The target was an archaeal Roadblock/LAMTOR2 domain-containing protein, possibly a single domain of it, and the starting design was a 93-residue minibinder. All structures and binding outcomes described here were computed, not measured.

Target sequence: MISQKQFEETLKSLESHPGVRGVIITSNDGLPISSTQNLSMEMRENVSALVASLVGRAKAVVTELNEGELNFFTLDTSNGEILVAPENDYVLIVLREKS

Starting design: SDKEQRKLLKFSIAILRRAAKVLAYFAERPKEEKDKNTLKGIVRRIMNQLEDMLATAQKLYAAGSDPEELQEIRENIKALYARLVEIYEVASQ

Predicted structure:
């Protein structure tokens, strides 16, 4: 029997990786579906909306350049990394601290 | 209901595909040697989740619940499990 707790366990598993500060699942529209509890509501909403917008632009670039489908990308920042794994309906976002 | 279970299985598969991409990224770029063992533990826990999902899909299939959809779900779970085995092997190097 499958429950909604299963995907919460997935997020918690990802959060247990060293340096991970948070994990968010969001829709392509930028509406957060789930996140690890260590993220404030404001943070989860802002990250979801901003990253969903960026994913839309990245998909357009990939399509216009005939490069296939957008698979995965990262933002490497002075504070760490933002890992973005999009697919048709959902985006998984992982916030990772700088080493 | 059986329909709700099929929907949860499909949603879980979609999320775990995304998680596998992140785990592959981590496996290819360990920051410290000890991170490999933590990563393998995470991968093993997700493989256990897939085993539970497969058992649920097999029960629904045996009950005659939308057999074409459930066959696709079972194939997707098995493919994702195989991908996680690959990630585990990378983390073991």
């Amino acid at each position: 029997m499958i429950s909604q707790k299963q995907f919460e366990e997935t997020l918690k598993s990802l959060e247990s990786h060293p340096g991970v500060r948070g994990v968010i699942i969001t829709s392509n529209d930028g509406l957060p579906i789930s996140s690890t509890q260590n993220l404030s509501m404001e943070m989860r909403e802002n990250v979801s909306a901003l990253v969903a917008s960026l994913v839309g632009r990245a998909k357009a670039v990939v399509t216009e350049l005939n490069e296939g489908e957008l698979n995965f990308f990262t933002l490497d920042t002075s504070n760490g990394e933002i890992l973005v794994a999009p697919e048709n309906d959902y985006v998984l976002i992982v916030l990772r601290e700088k080493s | 209901s059986d329909k709700e279970q099929r929907k949860l299985l499909k949603f879980s598969i979609a999320i775990l595909r995304r998680a596998a991409k992140v785990l592959a990224y981590f496996a290819e770029r360990p920051k410290e040697e000890k991170d490999k063992n933590t990563l393998k533990g995470i991968v093993r826990r997700i493989m256990n989740q897939l085993e539970d999902m497969l058992a649920t899909a097999q029960k629904l299939y045996a009950a005659g619940s939308d057999p074409e959809e459930l066959q696709e779900i079972r194939e997707n779970i098995k493919a994702l499990y195989a991908r996680l085995v690959e990630i585990y092997e990378v983390a073991s190097q």

The binder met the target with two helices. Helix 1 ran from target I2 across a largely hydrophobic strand surface, placing binder F11 and I15 against target Y90, R18 beside target E87, and Y25 and F26 around target L83. Helix 2 followed the target's first helix, reaching from target P18 to M1. Each step was made on, and compared with, the working design, meaning the best design up to that point.

## Step 1: positions 26 and 38

The substitutions were F to R at position 26 and T to I at position 38. Binder F26 had rested against target H17, V20, L83 and R96, and T38 against target P18. Predicted affinity decreased sharply. No reliable binding arrangement emerged, so the cause was uncertain, but placing a positive charge in a partly hydrophobic site beside target R96 was a plausible liability.

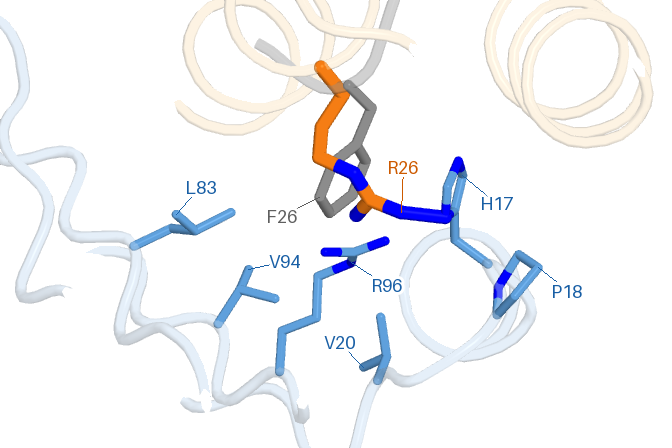
F to R at position 26, with the old side chain gray, the new one orange, and target residues including H17, L83 and R96 blue. Throughout, dashed lines are the polar contacts of just the one model drawn; only those that persist from model to model count as bonds in the text.

## Step 2: position 18

R to Y at position 18 replaced a helix 1 residue that touched target A85 and L92 and formed a salt bridge with E87. The calculation strongly disfavored it. Tyrosine contacted target Y90 and L92 and hydrogen-bonded to the E87 backbone, but its rigid ring may have been too bulky to sit well against the strands.

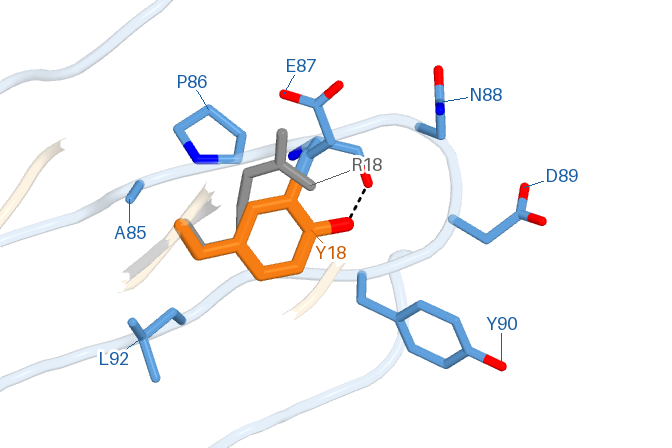
R to Y at position 18, with target A85, E87, Y90 and L92.

## Step 3: positions 26 and 35

F to Y at position 26 accompanied D to N at position 35. Binder F26 had lain among target H17, V20, L83 and R96, and D35 beside target P18. The pair was expected to reduce affinity. N35 kept its contact, while Y26 hydrogen-bonded to target R96 but left V20, perhaps a poor exchange of nonpolar packing for a polar bond.

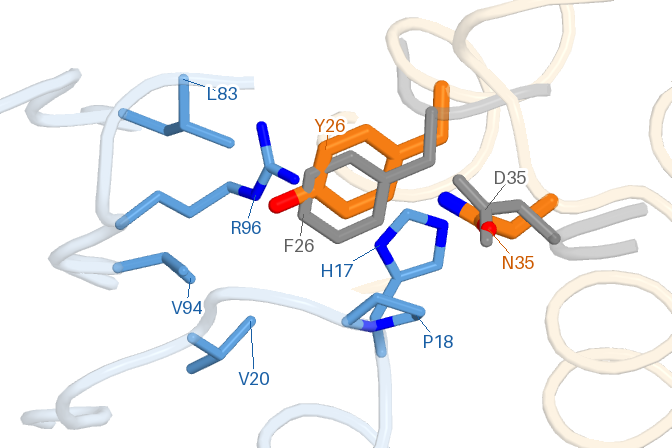
F to Y at position 26 and D to N at position 35, with target H17, P18, V20 and R96.

## Step 4: position 25

Y to H at position 25 altered a helix 1 ring that covered target F72, T74 and L83 and hydrogen-bonded to E81. Predicted affinity decreased. Histidine retained only target F72 and L83, probably because it was too short to reach T74 and E81.

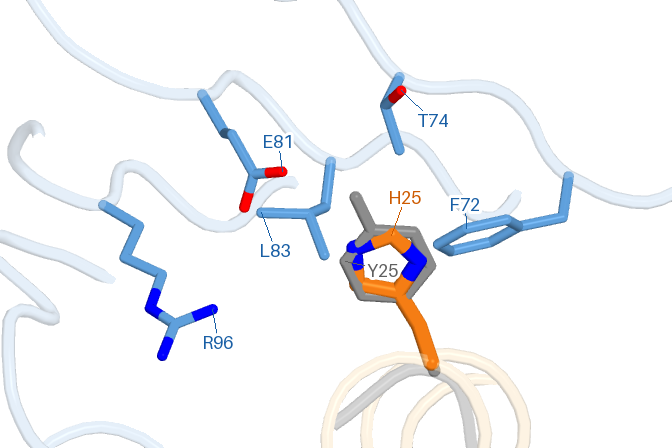
Y to H at position 25, with target F72, T74, E81 and L83.

## Step 5: positions 46 and 52

Helix 2 received I to V at position 46 and D to N at position 52. Binder I46 had made no consistent contact, and D52 had only grazed target I2. Predicted affinity increased, and this became the working design. V46 now met target T10, whereas N52 remained marginal near target I2 and Q6. The smaller valine may have let the helices fit together more closely.

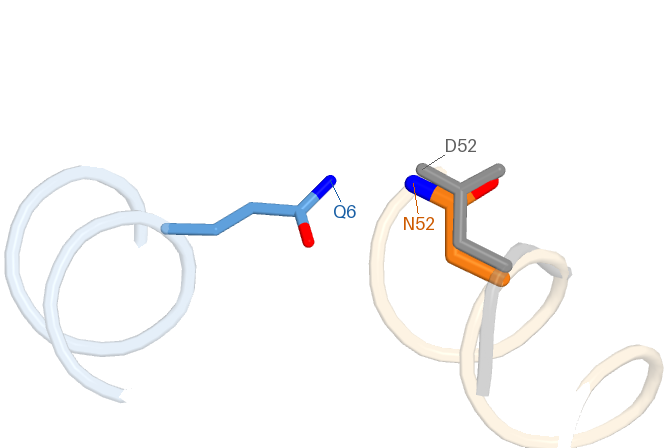
D to N at position 52, with target Q6.

## Step 6: positions 5 and 26

Q to M at position 5 was paired with F to I at position 26. Binder Q5 had touched target M1 and hydrogen-bonded to the I2 backbone, while F26 had filled the site around target V20. The pair was strongly disfavored by the calculation. M5 touched target I2 without the hydrogen bond, and I26 kept target H17 and L83 but lost V20 and R96. Both ends of the helix 1 interface had probably loosened.

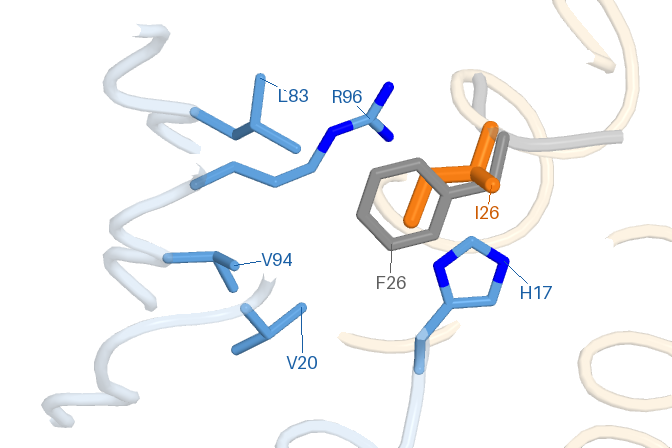
F to I at position 26, with target H17, V20, L83 and R96.

## Step 7: position 52

N to D at position 52 reverted a residue that only brushed target I2 and Q6. Predicted affinity was essentially unchanged, and the working design kept N52. Aspartate hydrogen-bonded to target Q6 without evident benefit. This tolerance suggested that binder V46 accounted for the gain in step 5.

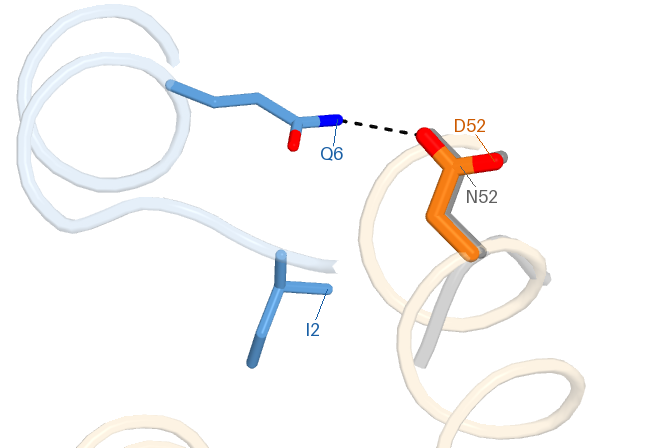
N to D at position 52, with target I2 and Q6.

## Step 8: positions 25 and 60

This step combined Y to V at position 25 with L to A at position 60. Binder Y25 had spanned target F72, T74, E81 and L83, whereas L60 had scarcely reached target M1. Predicted affinity decreased greatly. A60 made no lasting contact, and V25, like histidine before it, lost target T74 and E81, which was the likelier cause.

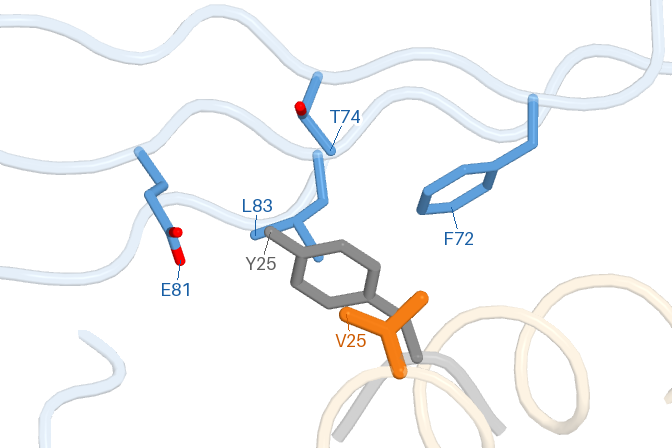
Y to V at position 25, with target F72, T74, E81 and L83.

## Step 9: positions 49 and 56

Q to N at position 49 came with T to Y at position 56, both in helix 2. Binder Q49 had touched target Q6 and T10, and T56 had hydrogen-bonded to the target M1 backbone. The calculation disfavored the pair. N49 reached only target Q6, and Y56 traded the backbone bond for contact with target I2. Either loss could have contributed.

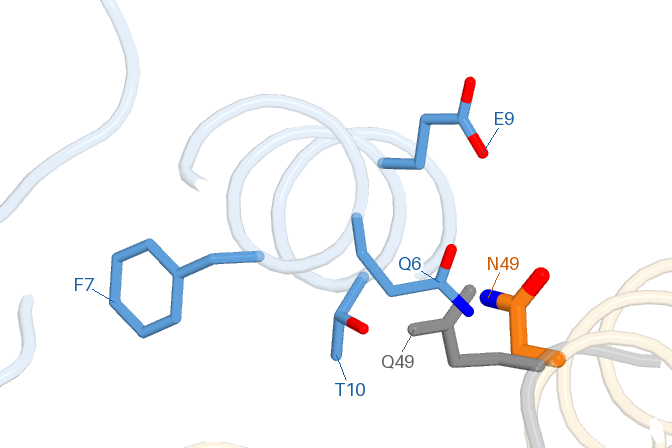
Q to N at position 49, with target Q6, F7 and T10.

## Step 10: positions 9 and 45

The substitutions were L to F at position 9 and R to Y at position 45. Binder L9 had leaned on target I2, and R45 had skimmed target E9, T10 and S13. Predicted affinity decreased. F9 kept its contact, and Y45 met target S13 and hydrogen-bonded to E9. However, binder I15 parted from target L11 and Y90, and S12 from target F7, possibly outweighing those additions.

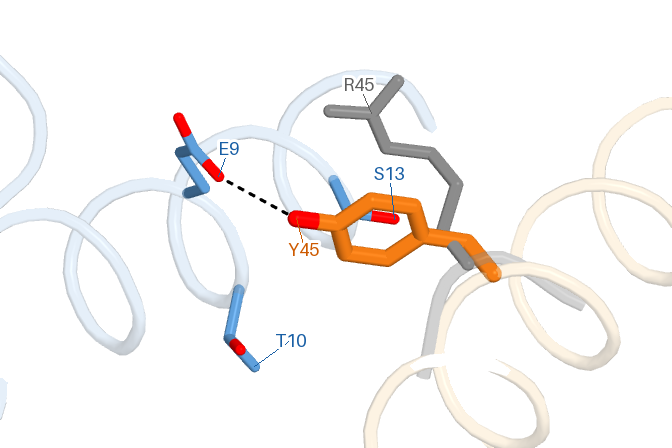
R to Y at position 45, with target E9, T10 and S13.

## Step 11: positions 25 and 39

Y to R at position 25 was combined with L to P at position 39. Binder Y25 had covered the strand patch around target F72 and E81, and L39 had touched target H17. The pair was expected to reduce affinity greatly. The complex could not be modelled with confidence. Loss of the aromatic ring, distortion of helix 2 by proline, or both may have been responsible.

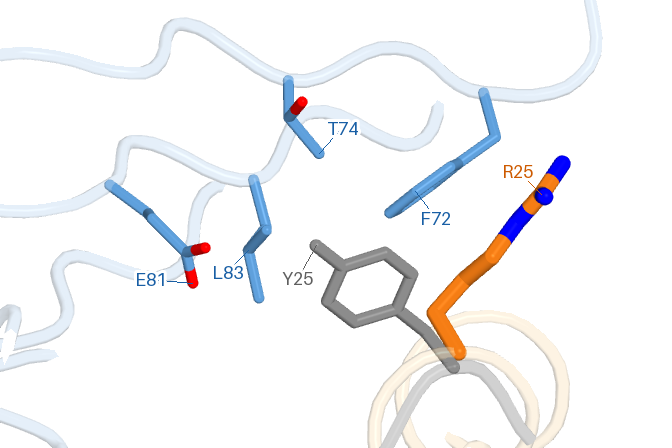
Y to R at position 25, with target F72, T74, E81 and L83.

## Step 12: position 8

L to A at position 8 shortened a helix 1 side chain lying against target I2 and S3. Predicted affinity decreased steeply. Alanine still touched target I2, but binder Q5 lost its hydrogen bond to that residue's backbone, and S12 lost target F7. Leucine's bulk probably helped hold the target's N-terminal segment in place.

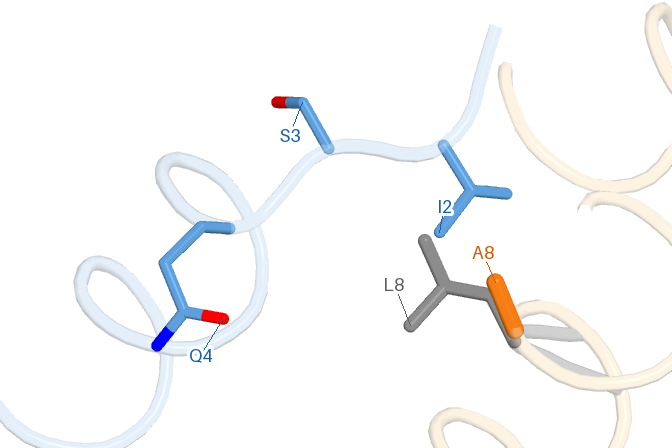
L to A at position 8, with target I2, S3 and Q4.

## Step 13: positions 22 and 49

V to I at position 22 accompanied Q to R at position 49. Binder V22 had contacted target V94, and Q49 had contacted target Q6 and T10. The calculation disfavored the combination. I22 added target F72, L83 and A85, while R49 made only glancing contact. Crowding at position 22 or poorer packing at position 49 could have explained the result.

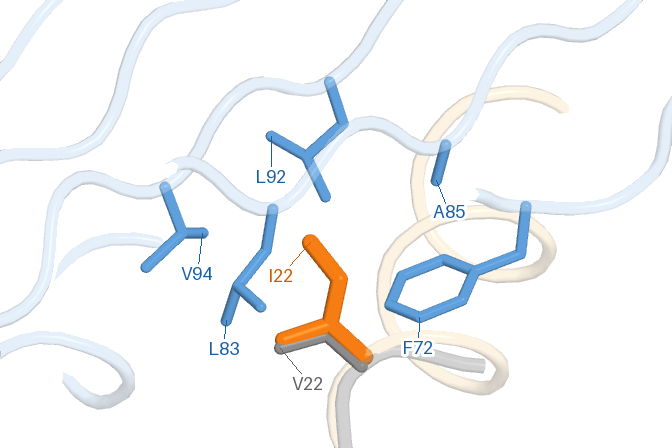
V to I at position 22, with target F72, L83, A85 and V94.

## Step 14: positions 18 and 21

Helix 1 received R to W at position 18 and K to I at position 21. Binder R18 had paired with target E87, and K21 had hydrogen-bonded to the target N71 backbone. Predicted affinity decreased markedly. W18 spread over target I25, A85, E87, Y90 and L92, and I21 met target F72, but both polar links disappeared. As in step 2, a large ring at position 18 may have hindered seating of the helix.

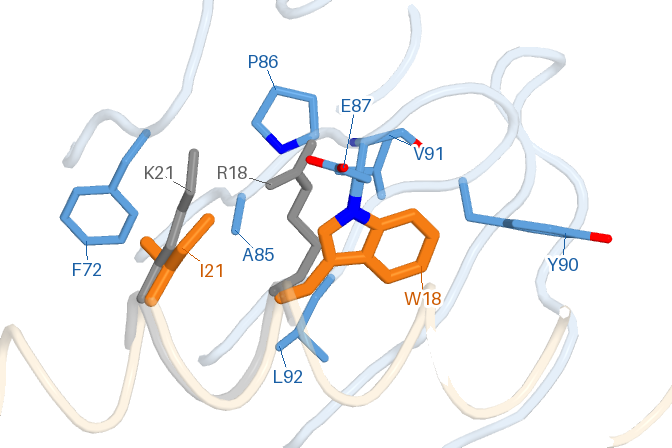
R to W at position 18 and K to I at position 21, with target F72, A85, E87, Y90 and L92.

## Step 15: positions 17 and 49

R to K at position 17 was paired with Q to F at position 49. Binder R17 had grazed target E87, and Q49 had lain against target Q6 and T10. The pair was expected to enhance affinity and was carried forward. K17 had no persistent contact, whereas F49 kept target Q6 and T10 and added I2 and F7. This hydrophobic packing was the likelier source of the gain, although neither substitution was tested alone.

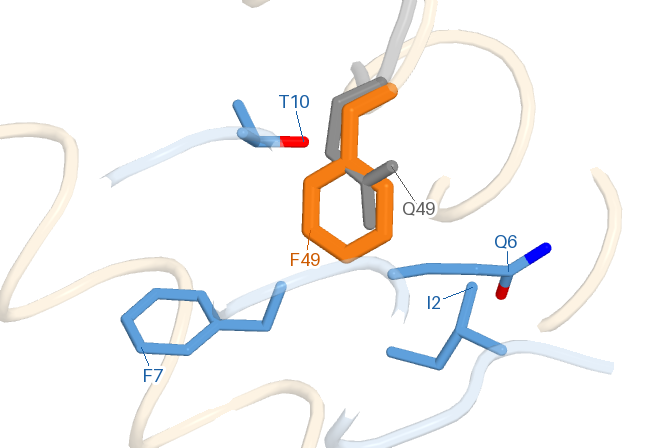
Q to F at position 49, with target I2, Q6, F7 and T10.

## Step 16: positions 9 and 60

L to G at position 9 came with L to Y at position 60. Binder L9 had rested on target I2, and L60 had brushed target M1. Predicted affinity decreased. Y60 remained peripheral, and G9 hardly reached target I2. Glycine probably cost both nonpolar packing and helix stability.

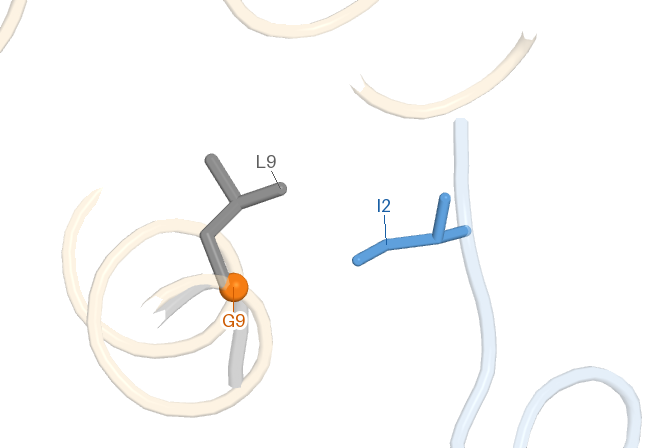
L to G at position 9, with target I2.

## Step 17: position 18

R to A at position 18 replaced a side chain that touched target A85 and L92, hydrogen-bonded to the P86 backbone and formed a salt bridge with E87. The calculation favored it, and it entered the working design. Alanine kept target A85 and L92, binder K17 and K21 now formed salt bridges with target E87, and binder A14 reached target N88. A small residue apparently let the helix settle while neighboring lysines took over the charge pairing.

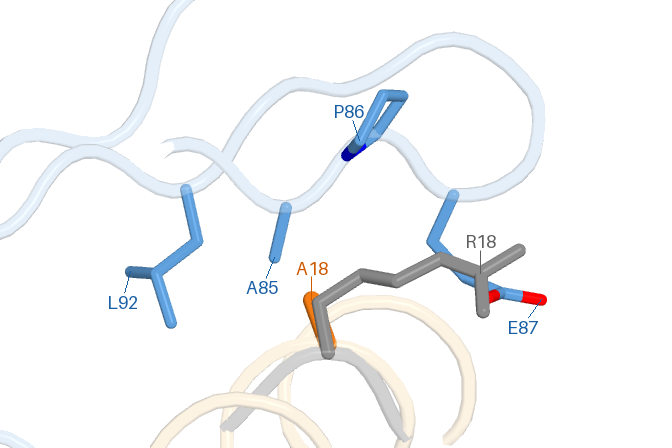
R to A at position 18, with target A85, P86, E87 and L92.

## Step 18: positions 21 and 38

The substitutions were K to I at position 21 and T to Y at position 38. Binder K21 had made polar links to target N71, P86 and E87 and touched F72 and A85, while T38 had touched target S16. Predicted affinity stayed about the same, and neither was retained. I21 contacted only target F72, and Y38 met target P18. The contacts did not explain why losing the lysine's links cost so little.

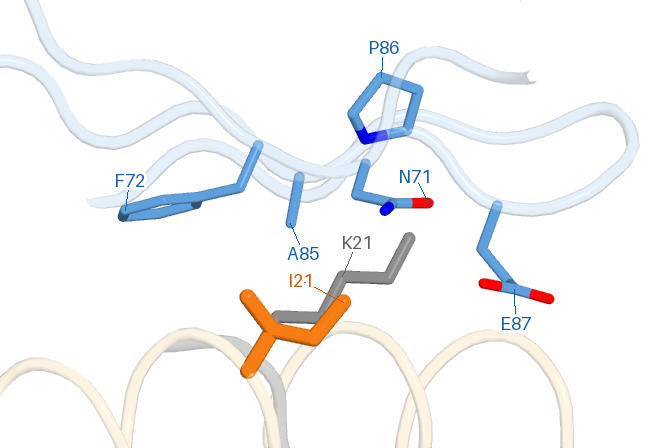
K to I at position 21, with target N71, F72, P86 and E87.

## Step 19: positions 5 and 53

Q to F at position 5 accompanied M to Y at position 53. Binder Q5 had hydrogen-bonded to the backbone of target I2, a residue that binder M53 also touched. The pair was expected to reduce affinity. F5 touched target M1 and Y53 touched target I2, but the backbone hydrogen bonds from binder positions 5 and 56 were gone, probably loosening the target's N-terminus.

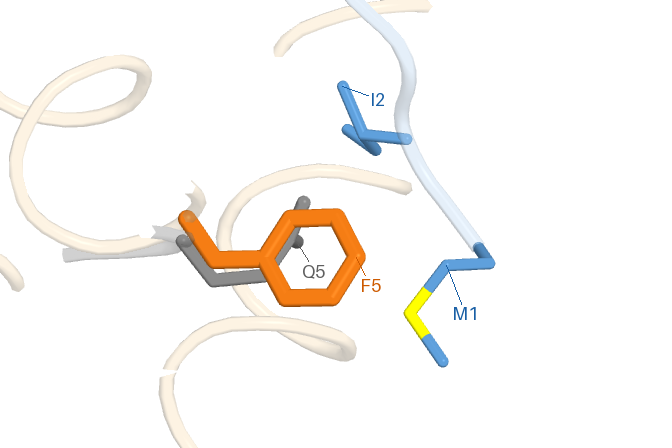
Q to F at position 5, with target M1 and I2.

## The resulting design

The best design was that of step 17, which carried K17, A18, V46, F49 and N52. Its predicted affinity was far higher than at the start, and its interface was modelled with confidence.

Final design: SDKEQRKLLKFSIAILKAAAKVLAYFAERPKEEKDKNTLKGIVRRVMNFLENMLATAQKLYAAGSDPEELQEIRENIKALYARLVEIYEVASQ

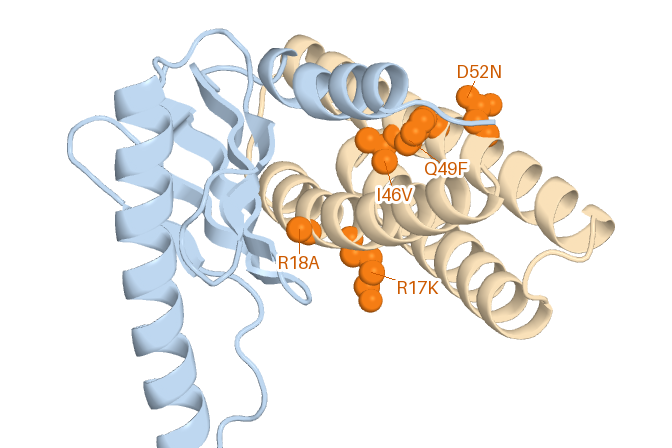
The final complex, with the target pale blue, the binder pale orange, and side chains that differ from the start as orange spheres.

## What the predictions favored

Along the target's strands, the predictions favored tyrosine at binder position 25, long enough to cover target F72 and L83 and bond to E81, and phenylalanine at position 26, beside target H17 and V20. Position 18 did best as a small residue, with nearby lysines available to pair with target E87. Around the target's N-terminus and first helix, the preferred binder offered hydrophobic packing from L8, L9, V46 and F49, together with hydrogen bonds from Q5 and T56 to the target backbone. Position 52 accepted either asparagine or aspartate.

The predictions argued against large rings at position 18 and shorter side chains at positions 8 and 25. Less certainly, because the substitutions came in pairs, they disfavored replacing binder F26, removing the hydrogen-bonding groups at positions 5 and 56, and placing glycine or proline in the interface helices. Additional contacts alone did not ensure higher predicted affinity, particularly when they came at the expense of neighboring ones.